User: How does this minibinder sit on thioesterase pynI from Aspergillus niger?

Target: MEPILHIQGDAHSSLTPLIFIHAVSGLAWPYMALGNLSNTSDPARSRPVYGISSPVYSSELQPHGPYLLGGWSMGGMIAVKMAEILQAKKETVQQVILLDSINPEKYPAFVNEEEHRIIADGLFTNVCQAMGMADLADDSDDEDNRSDASDASDDGSTMSDEEEEDDNLHRLFSTMRRHIHASTLSISSTEPGKLLPPNSVCHTSVTLVKCTQLSETVPALFSARQRCIRRCALHPTLQWRPQNFDRFRTLLIDARHDSLFDEEHVEEVTSMLRQILESC

Starting binder: EKLTMREIVKILVKANSGPEGLRKALKKVREMIEYAKKNGSSERFEWLAERLENVLEQIERSRQ

The two are predicted to dock like this:
């Protein structure tokens, strides 16, 4: 699996590349839906944009230079953590762009493993639906019946293109499910003050693109958690402390968290990102 | 003729299934682009198809 996707722009441009970090799925593929973030056909002025996938799919990355970072949801949380690490190493981070990312220090901890599993599997279902693969979420998986068809090399050993595609999709989505389970645990284990101590300053500019419509991602069974997440989602800065950064700006979009890359909203998201990038 | 997220996911899964899968994914995307040139398509479809071709070509180069 390719760890870095060159989504758009000219890799030879001298403009600072924009680096998007994967969300809970571990895949940077949703960023492929973005329209052109540059206002020009001139290659030298066409900003390179890369997507970084989780190491669980590929090997690591170590870029240099001034940085432009961004991410949707968990990807924004990771981008803030990366900016802190890079500045401790004396690197410059020009800006972090948050696409509806909540400060993980305010995420409620899971009460037990059962709450974690139910919520993580609910997120997996939502990701499957967003990718048009809802049937993969509900698969009760008794596919081991294929071992019964492992006779002769004629038909049983030669897979059609559609059967091979099905196996590859199931394998990818199984990896994605495990990644979602690990990511939700990692987010819930973020201690208050560990990411950004209250009196510390990360010397970067942050632009938060905040969704104004609520998403119902927590089952009603966990009503206390549901109320906590709603409080975070309604917070004017999604619980980030503006004083932890050189500058903090919030832009609003009339969308749900999971709909930002849908055809209905992606042109507006693209336009907002263009505007943000013109000031860099 | 829409490039939905489902179609993008299918193409990228195929591209990550080895050299034969990548070849088939590239062929499919190139055929989509040629069909759109002949018959017209939306600006968004042309943008997405071109970006997807470029990503697949990047993957191809990285494996050589």
């Amino acid at each position: 699996m390719e760890p870095i996707l060159h989504i758009q722009g000219d890799a030879h441009s001298s403009l600072t590349p924009l680096i998007f970090i994967h969300a809970v799925s571990g895949l940077a593929w949703p960023y492929m839906a973005l329209g052109n973030l540059s206002n020009t056909s001139d290659p030298a002025r066409s900003r390179p944009v890369y997507g970084i996938s989780s190491p669980v799919y590929s090997s690591e990355l170590q870029p240099h230079g001034p940085y432009l970072l961004g991410g949707w949801s968990m990807g924004g949380m990771i981008a803030v953590k990366m900016a802190e690490i890079l500045q401790a190493k004396k690197e410059t981070v020009q800006q972090v762009i948050l696409l509806d990312s909540i400060n993980p220090e305010k995420y409620p901890a899971f009460v037990n493993e059962e709450e974690h599993r139910i919520i993580a599997d609910g997120l997996f279902t939502n990701v499957c639906q967003a990718m048009g693969m809802a049937d993969l979420a509900d698969d009760s998986d008794d596919e081991d019946n294929r071992s019964d068809a492992s006779d002769a090399s004629d038909d049983g050993s030669t897979m059609s293109d559609e059967e091979e595609e099905d196996d590859n999709l199931h394998r990818l989505f199984s990896t994605m499910r495990r990644h979602i389970h690990a990511s939700t645990l990692s987010i819930s284990s973020t201690e208050p003050g560990k990411l950004l101590p209250p009196n510390s300053v990360c010397h970067t500019s942050v632009t938060l693109v905040k969704c104004t419509q609520l998403s119902e991602t927590v089952p009603a069974l966990f009503s206390a958690r549901q109320r906590c997440i709603r409080r975070c989602a309604l917070h004017p800065t999604l619980q980030w402390r503006p004083q932890n950064f050189d500058r903090f700006r919030t832009l609003l979009i009339d969308a749900r968290h999971d709909s930002l890359f849908d055809e209905e909203h992606v042109e507006e998201v693209t336009s907002m990102l263009r505007q943000i990038l013109e000031s860099c | 003729e829409k490039l939905t997220m489902r179609e993008i996911v299918k193409i990228l899964v195929k591209a990550n299934s080895g050299p034969e899968g990548l070849r088939k994914a590239l062929k499919k995307v190139r055929e989509m682009i040629e069909y759109a040139k002949k018959n017209g398509s939306s600006e968004r479809f042309e943008w997405l198809a071109e970006r997807l071709e470029n990503v697949l070509e990047q993957i191809e180069r990285s494996r050589q």

Model: All structures and binding effects here are computed, not measured. Binder helix 1 lays M5, V9, L12 and V13 on a hydrophobic patch around target W29 and M131. Helix 3 covers target M32 to N36 and reaches the strand from I4 to Q8. Each trial is compared with the template, the best design so far.

User: Binder K2 forms a salt bridge with target E263. Estimate whether K2T improves, impairs or maintains binding.

Model: Likely maintains it, so the template stays. Threonine only grazes E263, suggesting this loop's bridge is dispensable.

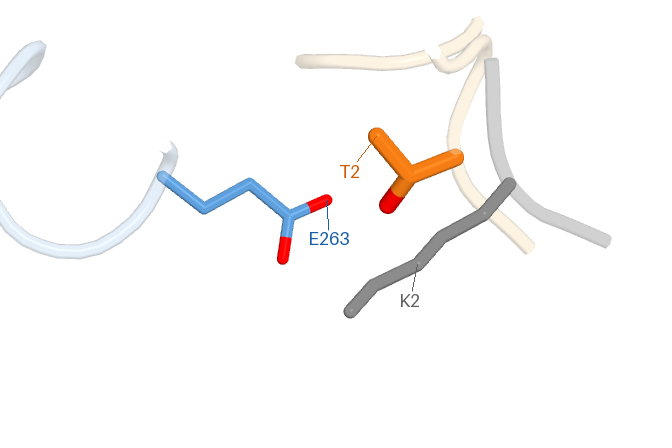
K2T beside target E263, with the old side chain gray, the new one orange and target residues blue. Here and below, any dashes link polar atoms that lie close in one sampled model; the text counts only contacts that most of the models share.

User: Binder Q58 hydrogen-bonds to the backbone of target I4 and H6. Would Q58R outcompete the template?

Model: Plausibly not; they look evenly matched, and Q58 stays. Arginine bonds to both backbone and side chain of H6, perhaps offsetting the lost I4 bond.

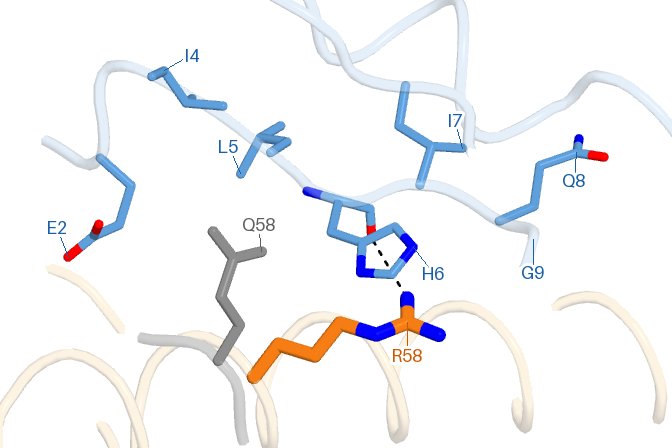
Q58R along target I4 to Q8.

User: Does K2R, at the bridge to target E263, weaken or strengthen the grip?

Model: Neither, by prediction, so K2 stays. Arginine keeps the positive charge and the bridge.

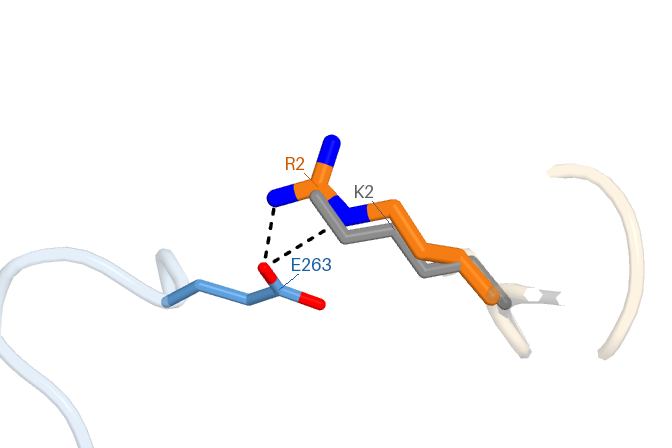
K2R beside target E263.

User: Binder S62, in helix 3, hydrogen-bonds to target E2. Does S62H reduce the hold?

Model: No, the modelled hold is about the same, and S62 stays. Histidine keeps the bond and rests against E2, apparently adding little.

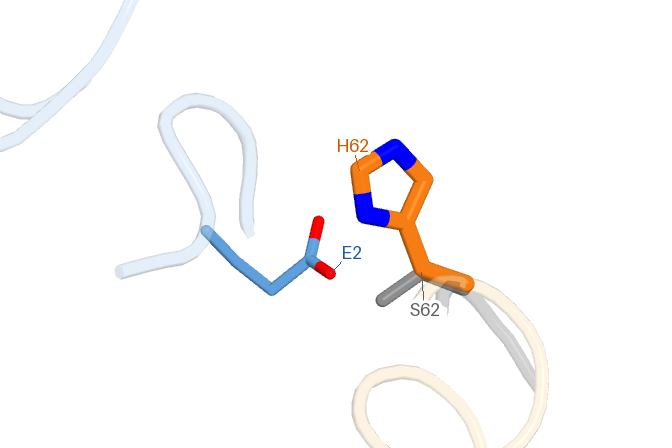
S62H beside target E2.

User: Binder V9 contacts target W29, M131, M133 and F173. Report the expected outcome of V9Y.

Model: Likely much improved, and it becomes the template. Tyrosine lies against target W29, A130 and M131. The binder shifts, bringing its I8 onto target M32 and its R6 to the backbone of target Q129. The larger aromatic ring may seat helix 1 better on this patch.

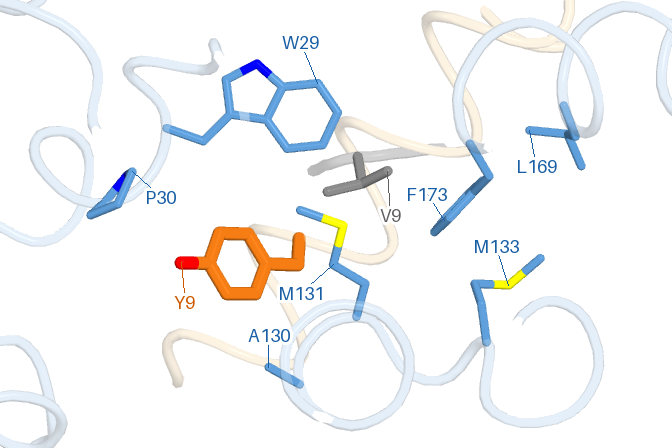
V9Y among target W29, A130, M131, M133 and F173.

User: Binder V13 now touches target W29, M131, M133 and F173. Would V13N be a gain or a loss?

Model: A large predicted loss, so V13 stays. The pose moves, and asparagine meets target W29, L169, L172 and the N168 backbone. A polar amide probably suits valine's greasy site poorly.

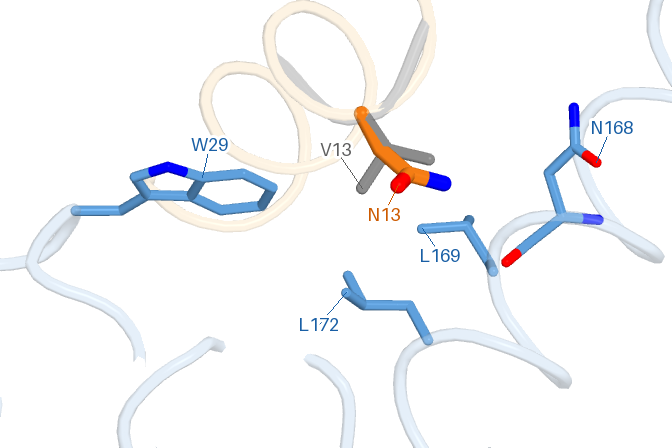
V13N near target W29, N168, L169 and L172, with the old binder laid onto the new pose.

User: Binder K2 and T4 contact target E263, and binder I8 rests on target M32 and A33. Estimate how K2N+T4K+I8W affects binding.

Model: Likely impairs it greatly, and none is kept. N2 and W8 find no lasting contact, while K4 only brushes E263. Losing I8's hydrophobic packing is a plausible cause, though no mutation is isolated.

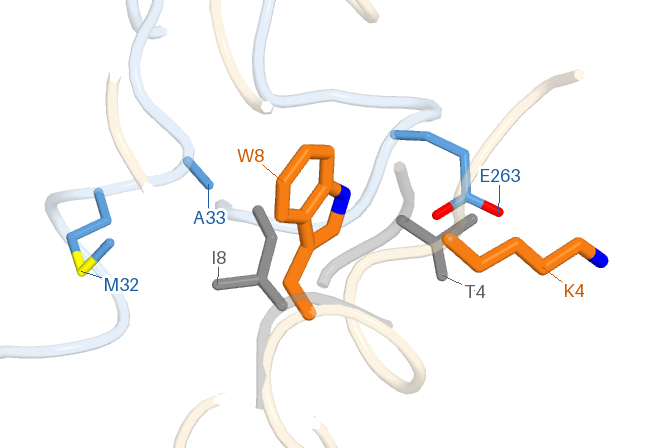
I8W and T4K near target M32, A33 and E263.

User: Binder R6 bonds to target Q129's backbone. In helix 2, E20 lies near target D161, and G21's backbone bonds to target E165. Would R6F+E20G+G21N outcompete the template?

Model: No, it is predicted to lose, with some doubt, so the template stays. F6 leans on target A130 and G132, G20 has no stable partner, and N21 bonds to E165. Losing R6's hydrogen bond and binder I8's packing may outweigh the new contacts.

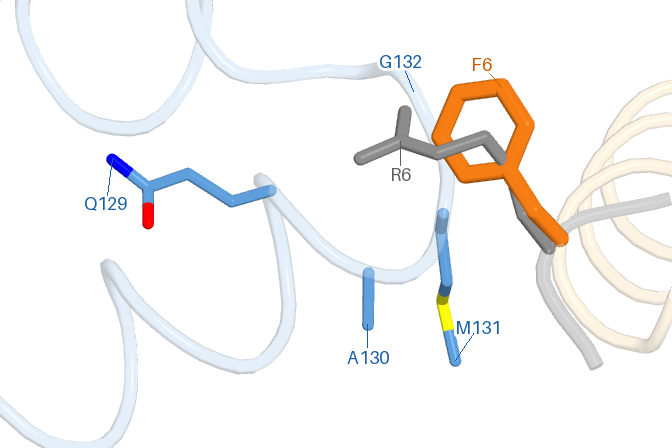
R6F beside target Q129 to G132.

User: Binder E20 faces the like charge of target D161, R51 lies on target Q8, and L52 skims target M32. Does E20K+R51Q+L52M weaken or strengthen the grip?

Model: It strengthens the predicted grip, and all three join the template. K20 forms a salt bridge with D161 and M52 settles against M32, while Q51 makes only glancing contacts. Turning repulsion into attraction and adding hydrophobic contact could both help, but their shares are unknown.

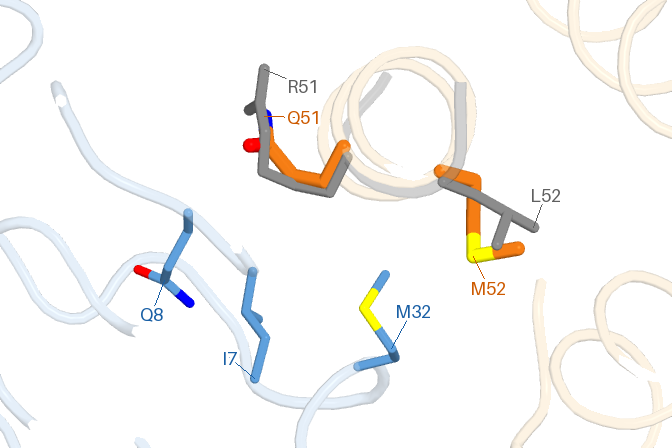
R51Q and L52M near target I7, Q8 and M32.

User: Binder S17 contacts target E165, N168 and L169; R44 meets target A33 and E267; W47 covers target Q8, G35 and N36. Does S17G+R44M+W47F reduce the hold?

Model: Yes, the expected hold falls sharply, and none is kept. The variant cannot be placed reliably on the target, so there are no contacts to explain why.

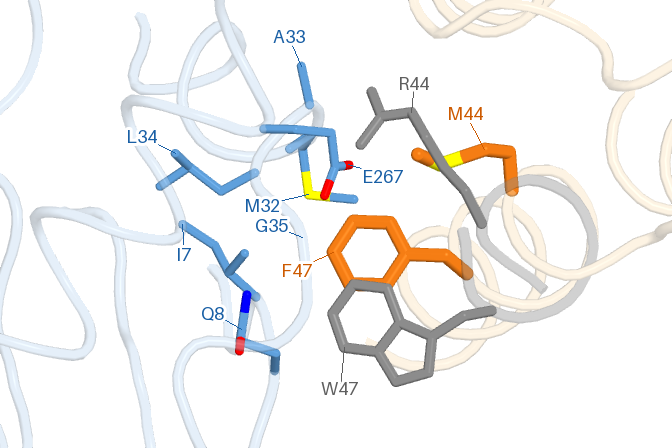
R44M and W47F near target Q8, A33, G35 and E267, with the variant laid onto the earlier design's pose.

User: Binder R44, in helix 3, hydrogen-bonds to target A33's backbone. Report the expected outcome of R44F.

Model: Likely much impaired, so R44 stays. Phenylalanine scarcely reaches target A33 and V266. Its ring cannot donate that hydrogen bond, which probably contributes.

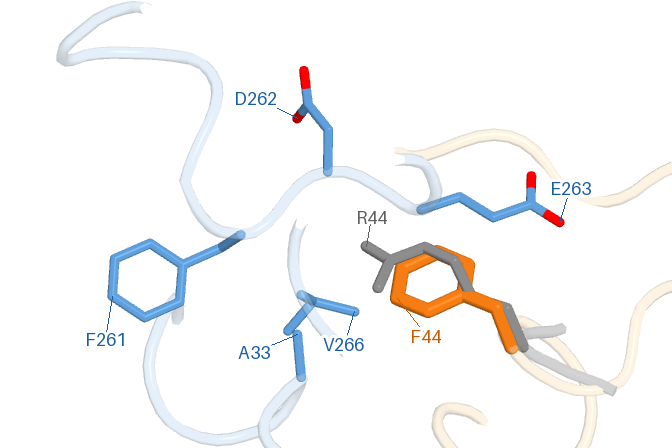
R44F near target A33, F261 and V266, with the old binder laid onto the new pose.

User: Binder L12 touches target W29, S17 sits against target E165 and L169, and L48 rests on target A33. Would L12F+S17T+L48A be a gain or a loss?

Model: A large computed loss, and none is kept. F12 adds target M32 and T17 keeps serine's contacts, but A48 hardly reaches A33. Shrinking that leucine may leave a gap, though the other mutations could also hurt.

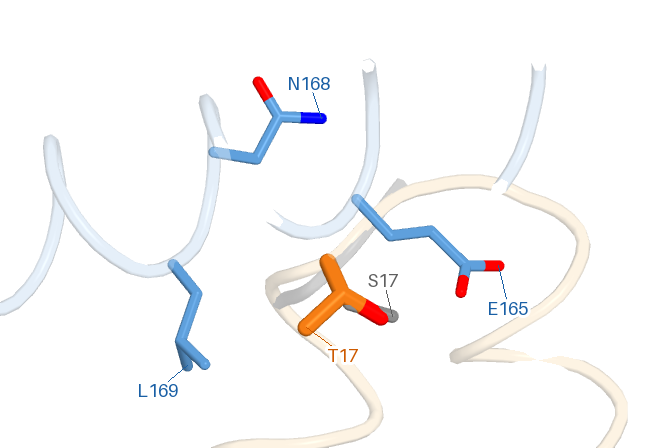
S17T beside target E165, N168 and L169.

User: In this template, binder V13 still contacts target W29, M131, M133 and F173. Estimate what V13N does to binding here.

Model: Likely impairs it severely again, so V13 stays. Asparagine keeps W29 but trades the others for target L169 and L172, supporting the idea that this site prefers a nonpolar residue.

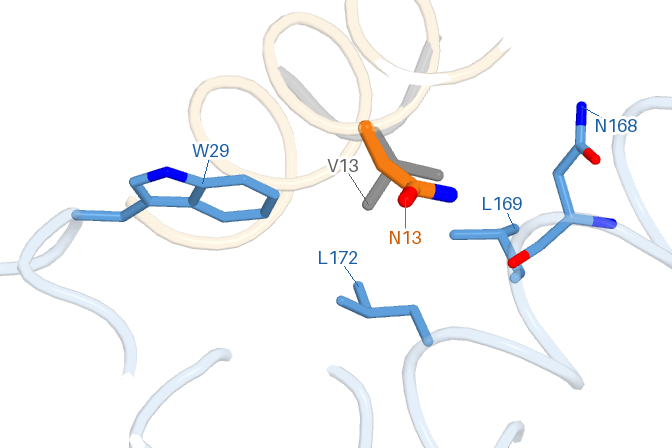
V13N near target W29, N168, L169 and L172, with the old binder laid onto the new pose.

User: Binder T4, in the opening loop, grazes target E263. Would T4S outcompete the template?

Model: Plausibly not; they are modelled as about equal, and T4 stays. Serine rests against E263, so threonine's methyl group seems unimportant.

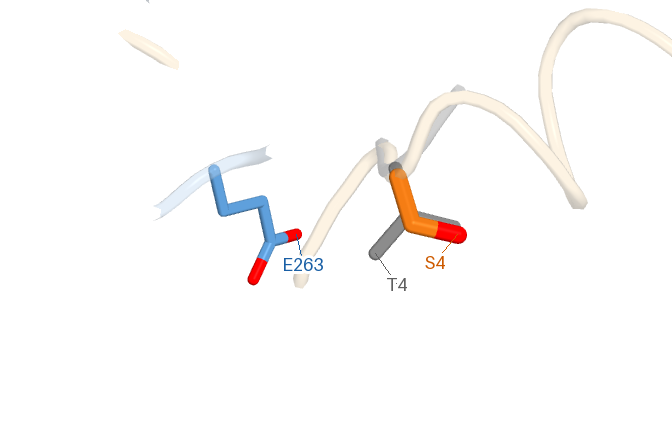
T4S beside target E263.

User: Binder W47 lies on target Q8, G35 and N36. Does W47F alone weaken or strengthen the grip?

Model: It greatly weakens the predicted grip, so W47 stays. Phenylalanine touches the same residues, leaving the drop unexplained by contacts. Tryptophan's broader ring may cover them more fully.

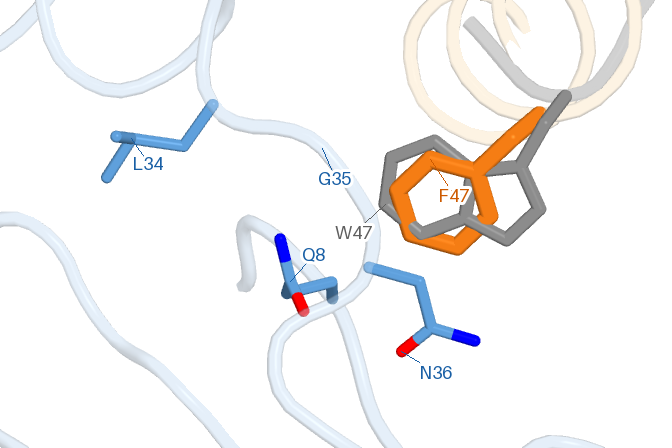
W47F against target Q8, L34, G35 and N36.

User: Binder Y9 contacts target W29, A130 and M131, K20 pairs with target D161, and W47 covers target Q8, G35 and N36. Does Y9V+K20E+W47F reduce the hold?

Model: Yes, the modelled hold is far weaker, and the template stays. V9 loses A130, E20 loses the bridge, and F47 keeps its neighbours. W47F is already costly alone, so this cannot show what either reversal contributes.

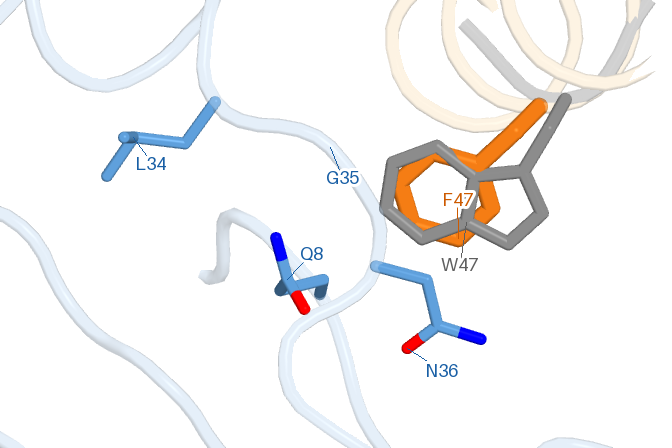
W47F beside target Q8, L34, G35 and N36.

User: Binder K14, in helix 1, has no persistent target contact. Report the expected outcome of K14N.

Model: Likely much impaired, so K14 stays. Asparagine has no lasting partner either. Binder K2 and Q58 lose bonds, but each seemed dispensable earlier, so contacts explain little. Lysine may favor the helix or offer attraction to the acidic surface around target E165.

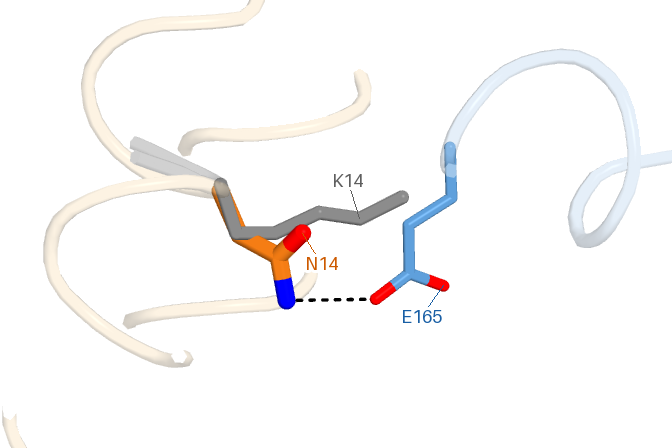
K14N near target E165, with the old binder laid onto the new pose.

User: Which design is best overall?

Model: The one carrying V9Y+E20K+R51Q+L52M, predicted to bind far better than the start.

Its sequence: EKLTMREIYKILVKANSGPKGLRKALKKVREMIEYAKKNGSSERFEWLAEQMENVLEQIERSRQ

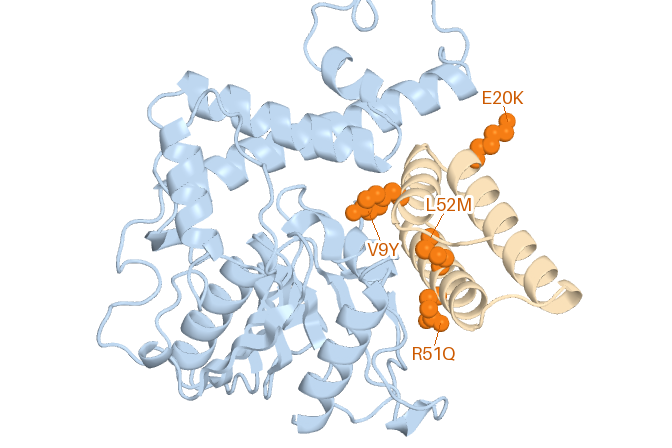
The final complex, with the target pale blue, the binder pale orange and side chains that differ from the start as orange spheres.

User: What does this target want from a binder?

Model: The predictions favor tyrosine at binder position 9 and nonpolar valine at 13, against the patch around target W29 and M131. On helix 3, they favor arginine at 44, bonding to target A33's backbone, and tryptophan at 47, over target Q8, G35 and N36. Hydrophobic binder I8, L48 and M52 around target M32 and A33 also look useful, as does positive K20 facing target D161, though that evidence comes from combined mutations.

Binder positions 2, 4, 58 and 62 tolerate the single mutations tried, without gain. The predictions advise against asparagine at 13, phenylalanine at 44 or 47, and assuming that binder K14 is free to change because it lacks a steady contact.